Side-chain recognition between a minibinder and a Pseudonocardia STAS protein

The starting design was a helical minibinder of 94 residues that lay with its first two helices against the target, a sulfate transporter/antisigma-factor antagonist STAS protein from Pseudonocardia. The structures and binding effects described here, however plausible, were computed and not measured.

Target sequence: MEEQPERVSSPSEWHSAEGEARAVWLRPGVVCVSLTGEIDLLNCDGMGRWLEGLPADTIQLDLTGVRFLAVCGARRLAHLRAELQARSGTLRVLPPREPVIRRVLEATGPFEIVEPVVDSSG

Starting binder sequence: MSFDEKFDIYLKISEKIDELREKYLPEDDEEGYEKFKLLVKAAKLFFRFIAESSDEDSLFDPLMKILDKASKIISKAGVVNISKEELLLLILEE

Modelled complex:
């Protein structure tokens, strides 16, 4: 009698007091990361290290749940993009809702923006 | 005050807060870490001021309250001793 094979079936998660992220692997080397809450000076380095540690060539980063993104957080994302690009990978970003956050990303970018997919014509 | 003017103030505050973080480097400074929590709170108040205010609204009193808190945090951190009026002038001139 053998145990069921253990799978990495639960999402990888990053937690801090004000912000968090969840990784869902679409396939080997391709991860979708949902970032939520607030990314500030206290947690931006932890977020950056966690993202850089993901064994991925393509990261699809969903920022629609982010309520606050400090400039240092945006710079960590720009660094991640550069590191992925250096190894022929890519960072794709679902745009944040808040105009101020969009401007922070524009100031630190450029980022490749991915449009949300709708399932019906509206 | 236009959105672009408010955003420029926000960037300048963010850069000053980042400079203070670098100077107090939190690697071995637990006391500085608590001071950074206050600076983060001030930065979030500026963010909300920008995100929630209308372009033509005068939010002078809320802005001055935020500047007062930030100036006290910066002075308490020991980098410089600066008043809210001096901080406002520094931000607007740069």
């Amino acid at each position: 009698m053998e145990e069921q094979p253990e799978r990495v079936s639960s999402p990888s998660e990053w937690h801090s007091a004000e912000g968090e992220a969840r990784a869902v692997w679409l396939r080997p080397g391709v991860v979708c990361v949902s970032l939520t809450g607030e990314i500030d000076l206290l947690n931006c380095d932890g977020m950056g290290r966690w993202l850089e540690g993901l064994p991925a060539d393509t990261i699809q980063l969903d920022l629609t749940g982010v309520r606050f993104l400090a400039v240092c957080g945006a710079r960590r994302l720009a660094h991640l993009r550069a590191e992925l690009q250096a190894r022929s990978g890519t960072l794709r970003v679902l745009p944040p809702r808040e105009p101020v956050i969009r401007r922070v990303l524009e100031a630190t970018g450029p980022f490749e923006i991915v449009e949300p997919v709708v399932d019906s014509s509206g | 005050m236009s959105f672009d003017e408010k955003f420029d103030i926000y960037l300048k505050i963010s850069e000053k807060i980042d400079e203070l973080r670098e100077k107090y480097l939190p690697e071995d400074d637990e006391e500085g870490y608590e001071k950074f929590k206050l600076l983060v709170k001030a930065a979030k108040l500026f963010f909300r001021f920008i995100a929630e205010s209308s372009d033509e609204d005068s939010l002078f009193d809320p802005l001055m309250k935020i500047l007062d808190k930030a100036s006290k945090i910066i002075s308490k951190a020991g980098v410089v001793n600066i008043s809210k009026e001096e901080l406002l002038l520094l931000i607007l001139e740069e």

On the binder's first helix, Phe3 and Phe7 covered the target helix bearing Val100 and Arg103, while Asp4, Asp18 and Arg21 formed salt bridges with target Arg103, Arg75 and Asp45, respectively. On its second helix, Tyr33, Lys37 and Val40 met the target loop containing Leu41 and Leu42, and Lys44 and Phe47 rested against target Phe68. Each variant carried several binder mutations and was compared with the parent sequence, meaning the best design up to that point.

The first variant combined Phe36 to Leu, Lys44 to Thr and Ile50 to Phe. Phe36 had grazed target Leu42, Lys44 had paired with target Glu38 and Asp40 beside Phe68, and Ile50 had touched target Val100. The set was expected to hurt binding. No reliable complex emerged, leaving the cause open, although threonine is both short and a poor helix former.

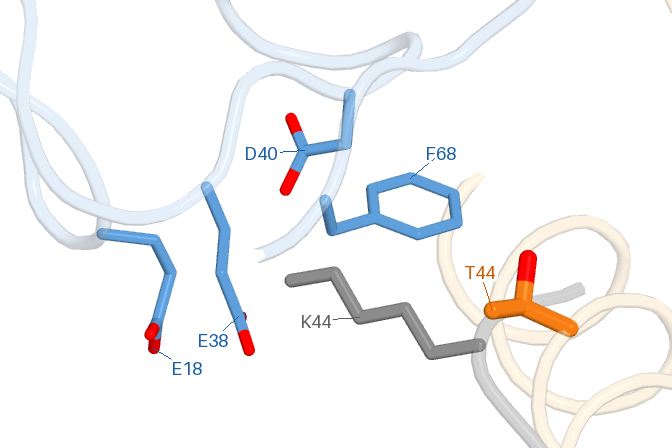
Lys44 to Thr, laid onto the parent's pose near target Glu38, Asp40 and Phe68, with the old side chain gray, the new one orange and target residues blue. These views use one predicted model apiece and draw its polar contacts as dashes; a bond that most other predictions lack is treated as absent in the text.

Lys44 to Phe was next paired with Phe47 to Gln, which replaced a ring lying against target Phe68, Val100 and Ile101. This variant was predicted to be damaging, and its placement was uncertain. A polar amide may have been a poor partner for that hydrophobic patch, but the change at 44 could also have contributed.

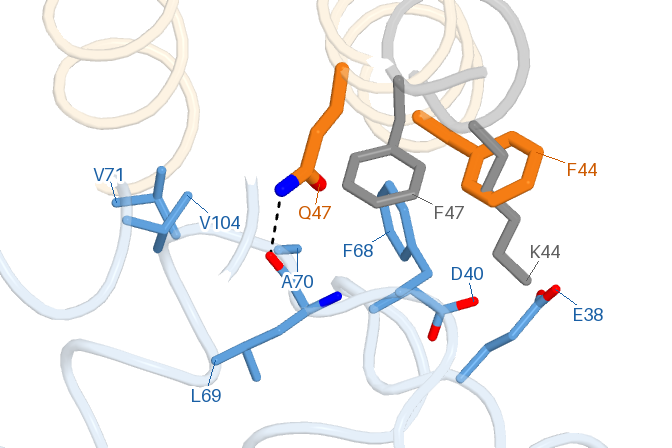
Phe47 to Gln and Lys44 to Phe near target Glu38, Asp40 and Phe68.

Asp18 to Glu lengthened the partner of target Arg75, and Val40 to Gln altered a residue nestled against target Asp40, Leu41 and Leu42. Together they were expected to enhance affinity, and the variant became the parent sequence. Glu18 kept the salt bridge and reached the backbone of target Cys72, while Gln40 hydrogen-bonded to the backbone of target Leu41. Both longer side chains probably satisfied main-chain groups that their predecessors could not.

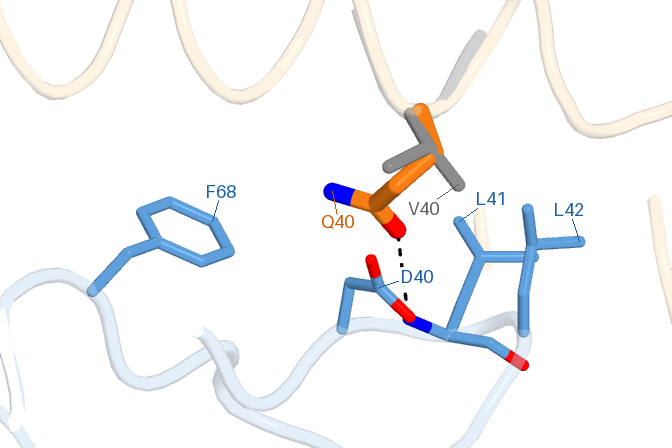
Val40 to Gln beside target Asp40, Leu41, Leu42 and Phe68.

Lys37 to Ala, Phe47 to Leu and Arg48 to Lys changed residues that had engaged, in turn, target Leu42, the Phe68 and Val100 patch, and Glu38. The combination was expected to reduce affinity. Ala37 still met the target loop, but Leu47 no longer reached Phe68 and Lys48 lost the salt bridge. Binder Arg21 also lost its backbone hydrogen bond, and Lys44 its pairing with target Asp40. Shorter side chains seemed to have loosened the interface in several places.

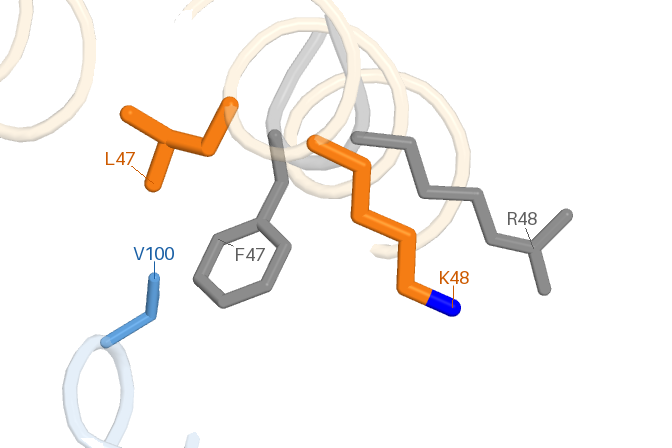
Phe47 to Leu and Arg48 to Lys, with the parent laid onto the new pose and target Val100 shown.

Glu15 to Gln and Ala43 to Phe involved one residue with no lasting target contact and another that only brushed target Phe68. The pair was predicted to be tolerated, and the parent was kept. Gln15 skimmed target Arg75 and Phe43 skimmed Leu41 and Phe68, apparently too lightly to matter.

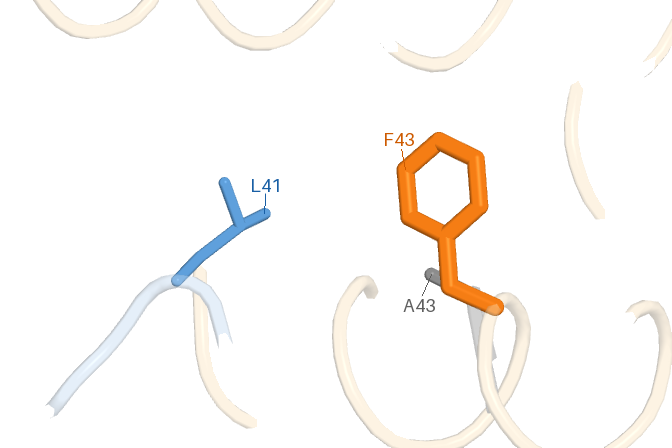
Ala43 to Phe near target Leu41.

Phe7 to Tyr, Ala43 to Met and Ala51 to Glu followed. Phe7 had covered target Val100, Arg103 and Val104, Ala43 had lain near Phe68, and Ala51 had touched Val100. The prediction was strongly damaging, with no dependable docking. Since position 43 had accepted a large residue, a likelier cause was the hydroxyl or carboxylate introduced against nonpolar surface.

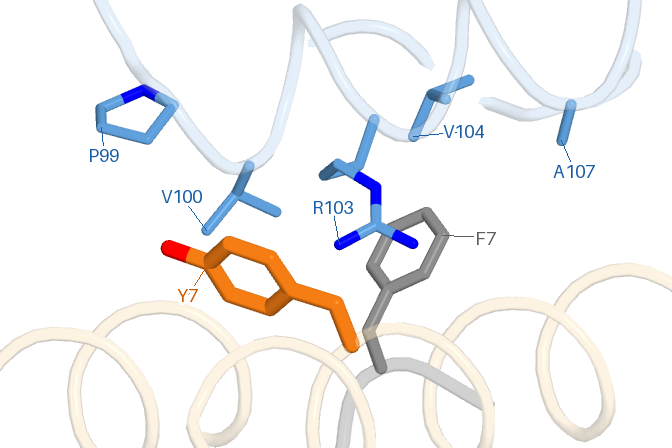
Phe7 to Tyr beside target Val100, Arg103, Val104 and Ala107.

Leu11 to Phe enlarged a residue touching target Ala107, and Glu15 to Trp enlarged one that had no persistent partner. Predicted affinity was essentially unchanged, so neither was adopted. Both rings reached target Val71, Trp15 lay against Arg75, and binder Glu18 and Glu22 gained interactions. The added contacts did not explain the flat result.

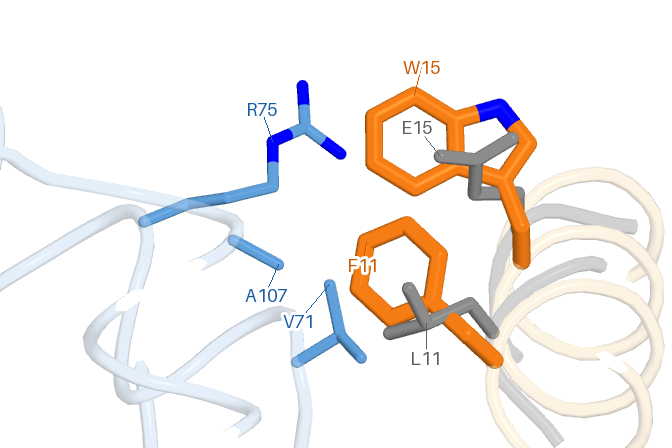
Leu11 to Phe and Glu15 to Trp with target Val71, Arg75 and Ala107.

Gln40 to Glu charged the side chain bonded to the target Leu41 backbone, while Ala51 to Phe added bulk beside target Val100. These mutations were expected to hurt. Glu40 retained the hydrogen bond but sat close to target Asp40, where like charges would repel. Phe51 found no stable contact, and binder Glu18 lost its bond to target Cys72, so repulsion may have been only part of the cost.

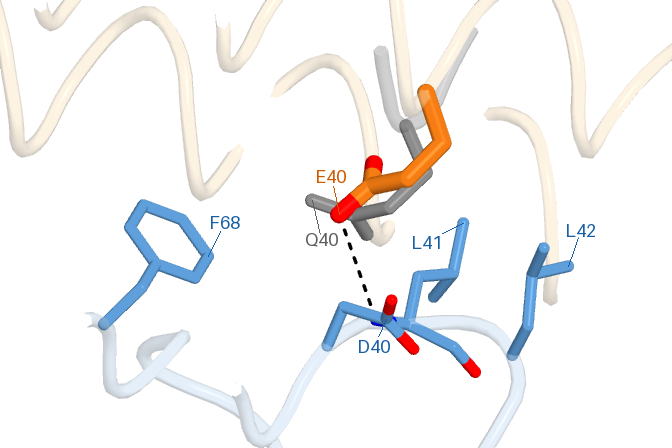
Gln40 to Glu beside target Asp40, Leu41, Leu42 and Phe68.

Phe3 to Ile and Tyr10 to Glu removed rings from the first helix. Phe3 had lain over target Pro99, Val100 and Arg103, and Tyr10 had lightly contacted the stretch from Phe68 to Val71, along with Val104. A large reduction in affinity was predicted, and the binder could not be placed with confidence. Lost aromatic surface and a new charge facing hydrophobic residues were both plausible causes.

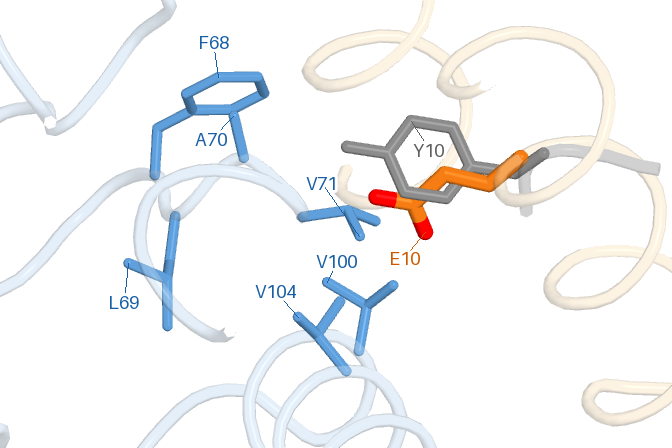
Tyr10 to Glu near target Phe68, Leu69, Ala70, Val71 and Val104.

Glu27 to Gly changed a loop residue without a regular target partner, and Phe36 to Lys replaced a ring by then resting on target Leu41. The pair was predicted to be highly advantageous and defined the new parent sequence. Lys36 lay against target Leu42, binder Glu18 gained a bond to the Val71 backbone, and Gln40 reached Phe68, although Lys44 lost its bridge to target Asp40. A more flexible loop or a slimmer residue at 36 may have let the helices settle better, but the two effects were not separated.

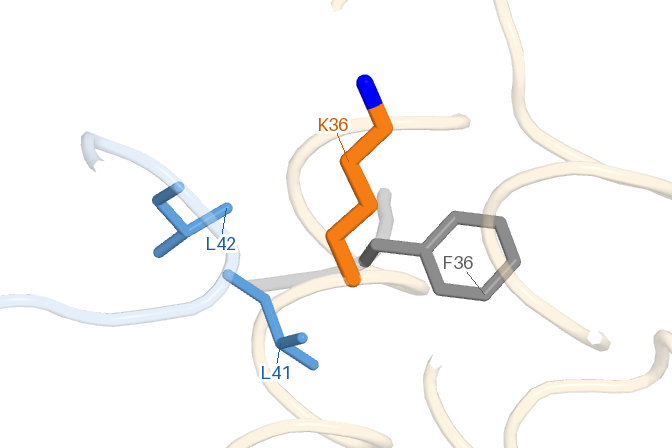
Phe36 to Lys beside target Leu41 and Leu42.

Lys44 to Ile came with Ser83 to Thr and Glu86 to Asp, both outside the interface. Lys44 had still paired with target Glu38 and touched Phe68. This variant was expected to help, and all its mutations passed into the parent sequence. Ile44 kept only the Phe68 contact, and binder Gln40 drew away from that ring. The salt bridge thus appeared dispensable, though the contacts offered no clear reason for the gain.

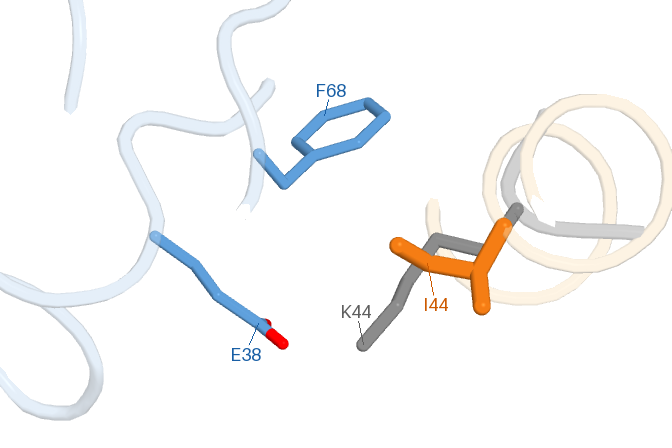
Lys44 to Ile near target Glu38 and Phe68.

Arg21 to Val and Gln40 to Val replaced the residues hydrogen-bonded to the target Leu41 backbone, and Val79 to Gly altered a noncontacting loop position. The variant was predicted to be severely damaging and gave no credible bound structure. A valine side chain cannot donate a hydrogen bond, so the hold on the target loop was probably weakened.

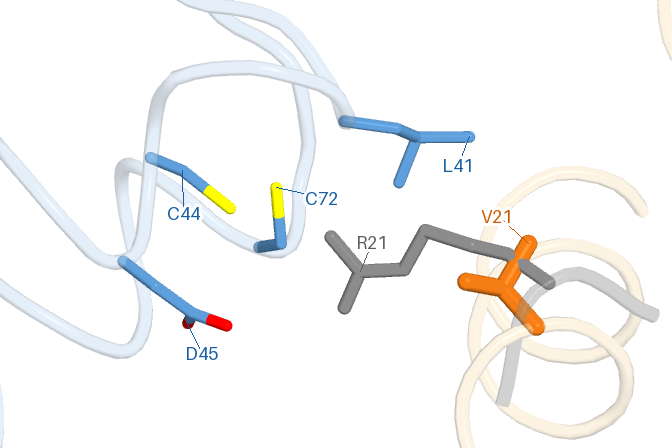
Arg21 to Val near target Leu41, Cys44, Asp45 and Cys72.

Gln40 to Val and Ile44 to Lys restored the starting residues opposite target Leu41 and Phe68. This was expected to reduce affinity sharply. Lys44 again bridged to target Glu38 and Asp40, but Val40 touched the loop without bonding to it, and binder Glu18 lost its link to the Val71 backbone. The recovered salt bridges apparently could not make up for the missing backbone bonds.

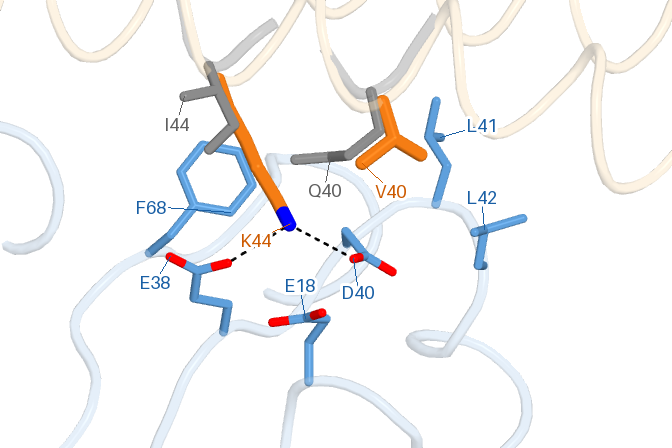
Gln40 to Val and Ile44 to Lys with target Glu38, Asp40, Leu41, Leu42 and Phe68.

Ala51 to Phe was then combined with Lys65 to Arg. Ala51 had just reached target Glu98 and Val100, whereas Lys65, on the third helix, had made no sustained contact. The pair was expected to hurt greatly, and no convincing complex was obtained. Because the change at 65 was conservative, crowding by the new ring was the more likely explanation.

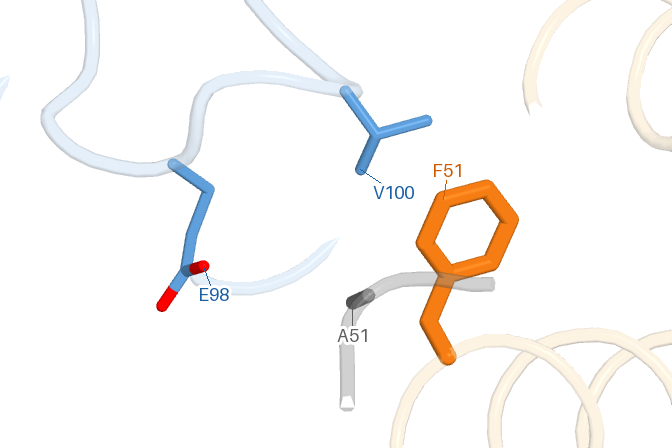
Ala51 to Phe near target Glu98 and Val100.

Ala51 to Phe also appeared with Lys37 to Ala, which shortened a side chain lying along target Leu42. The predicted damage was again large and the binding mode unresolved. The recurrence cast further suspicion on Phe51, although Ala37 had also belonged to an earlier unfavorable variant.

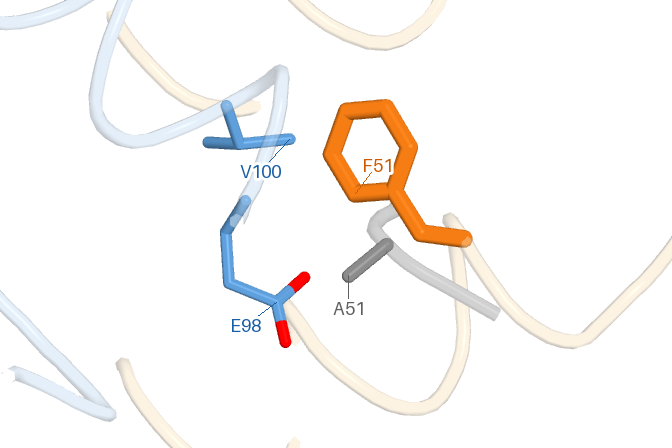
Ala51 to Phe, from the variant carrying Lys37 to Ala, with target Glu98 and Val100.

Glu30 to Pro, at a position not engaging the target, accompanied Ile44 to Lys, opposite target Phe68. The mutations were predicted to be tolerated, with no net change, and the parent stood. Lys44 touched Phe68 and regained the Glu38 salt bridge. Lysine and isoleucine therefore seemed nearly interchangeable here, pointing to Val40 as the main liability in the earlier double reversion.

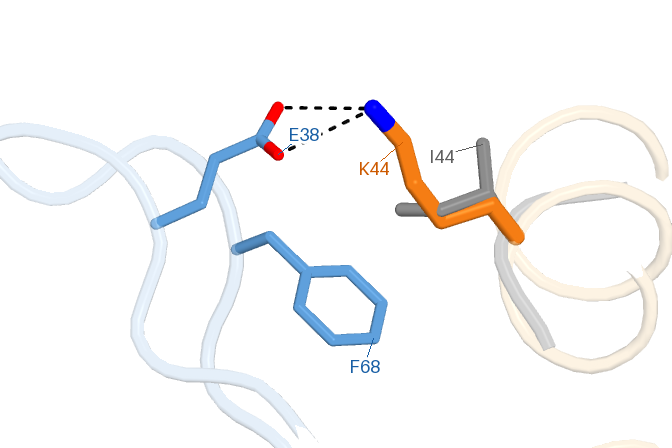
Ile44 to Lys between target Glu38 and Phe68.

Tyr33 to Ile, Ile44 to Lys and Ala51 to Phe altered residues facing target Leu42, Phe68 and Val100, respectively. A steep fall in affinity was expected. Ile33 scarcely reached Leu42, and Lys44 paired with Glu38 but left Phe68. Phe51 met Val100, while binder Tyr10 lost that contact and Phe47 lost target Glu98, suggesting that the added ring disturbed its neighbors' fit.

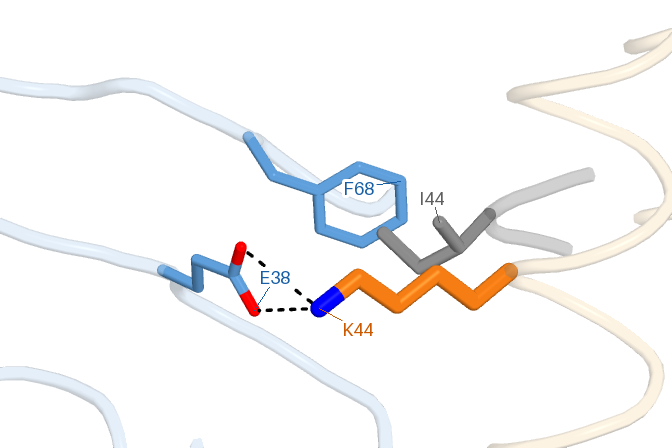
Ile44 to Lys, from the variant also mutated at 33 and 51, near target Glu38 and Phe68.

Asp8 to Glu and Leu38 to His, at binder positions without settled target contacts, were joined by Tyr33 to Ile, opposite target Leu42. The combination was predicted to be very damaging, and its pose was doubtful. Reduced coverage of Leu42 would fit both Ile33 variants, though His38 might also have unsettled the binder's own fold.

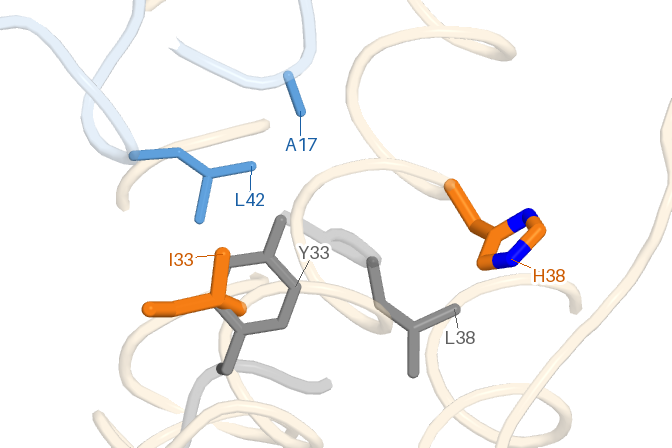
Tyr33 to Ile and Leu38 to His with target Ala17 and Leu42.

The best design overall was the eleventh variant, which had accumulated Asp18 to Glu, Glu27 to Gly, Phe36 to Lys, Val40 to Gln, Lys44 to Ile, Ser83 to Thr and Glu86 to Asp. Its interface was modelled with confidence, and it was expected to bind far better than the starting design.

Final binder sequence: MSFDEKFDIYLKISEKIEELREKYLPGDDEEGYEKKKLLQKAAILFFRFIAESSDEDSLFDPLMKILDKASKIISKAGVVNITKEDLLLLILEE

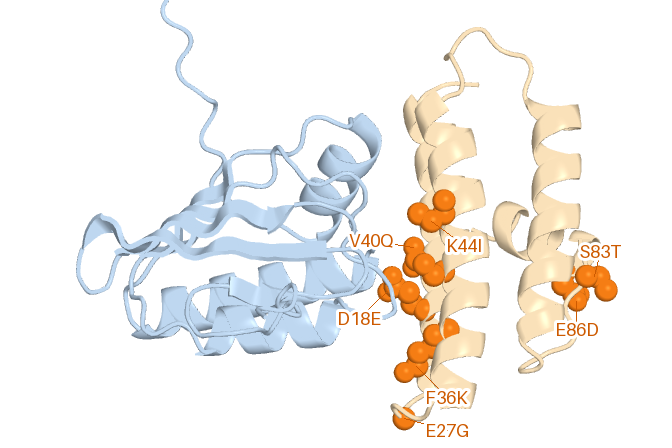
The final complex, with the target pale blue, the binder pale orange and side chains that differ from the start shown as orange spheres.

The predictions favored a binder that combined hydrophobic coverage with hydrogen bonds to the target's backbone. Aromatic residues at binder positions 3, 7, 10 and 47 covered the target surface around Phe68, Val100 and Val104. Long polar side chains supplied the bonds, with Glu18 reaching target Val71 and Cys72, and Arg21 and Gln40 reaching Leu41. Binder Tyr33, Lys36 and Lys37 lay around target Leu42, while Asp4 and Glu15 complemented target Arg103 and Arg75. Position 44 accepted either isoleucine or lysine against target Phe68, and extra bulk at 11, 15 or 43 brought no predicted gain.

Although no mutation was examined alone, the predictions argued against valine at binder position 40 or an acid there beside target Asp40, against smaller or more polar replacements for the interface aromatics, and against a bulky or charged residue in place of Ala51.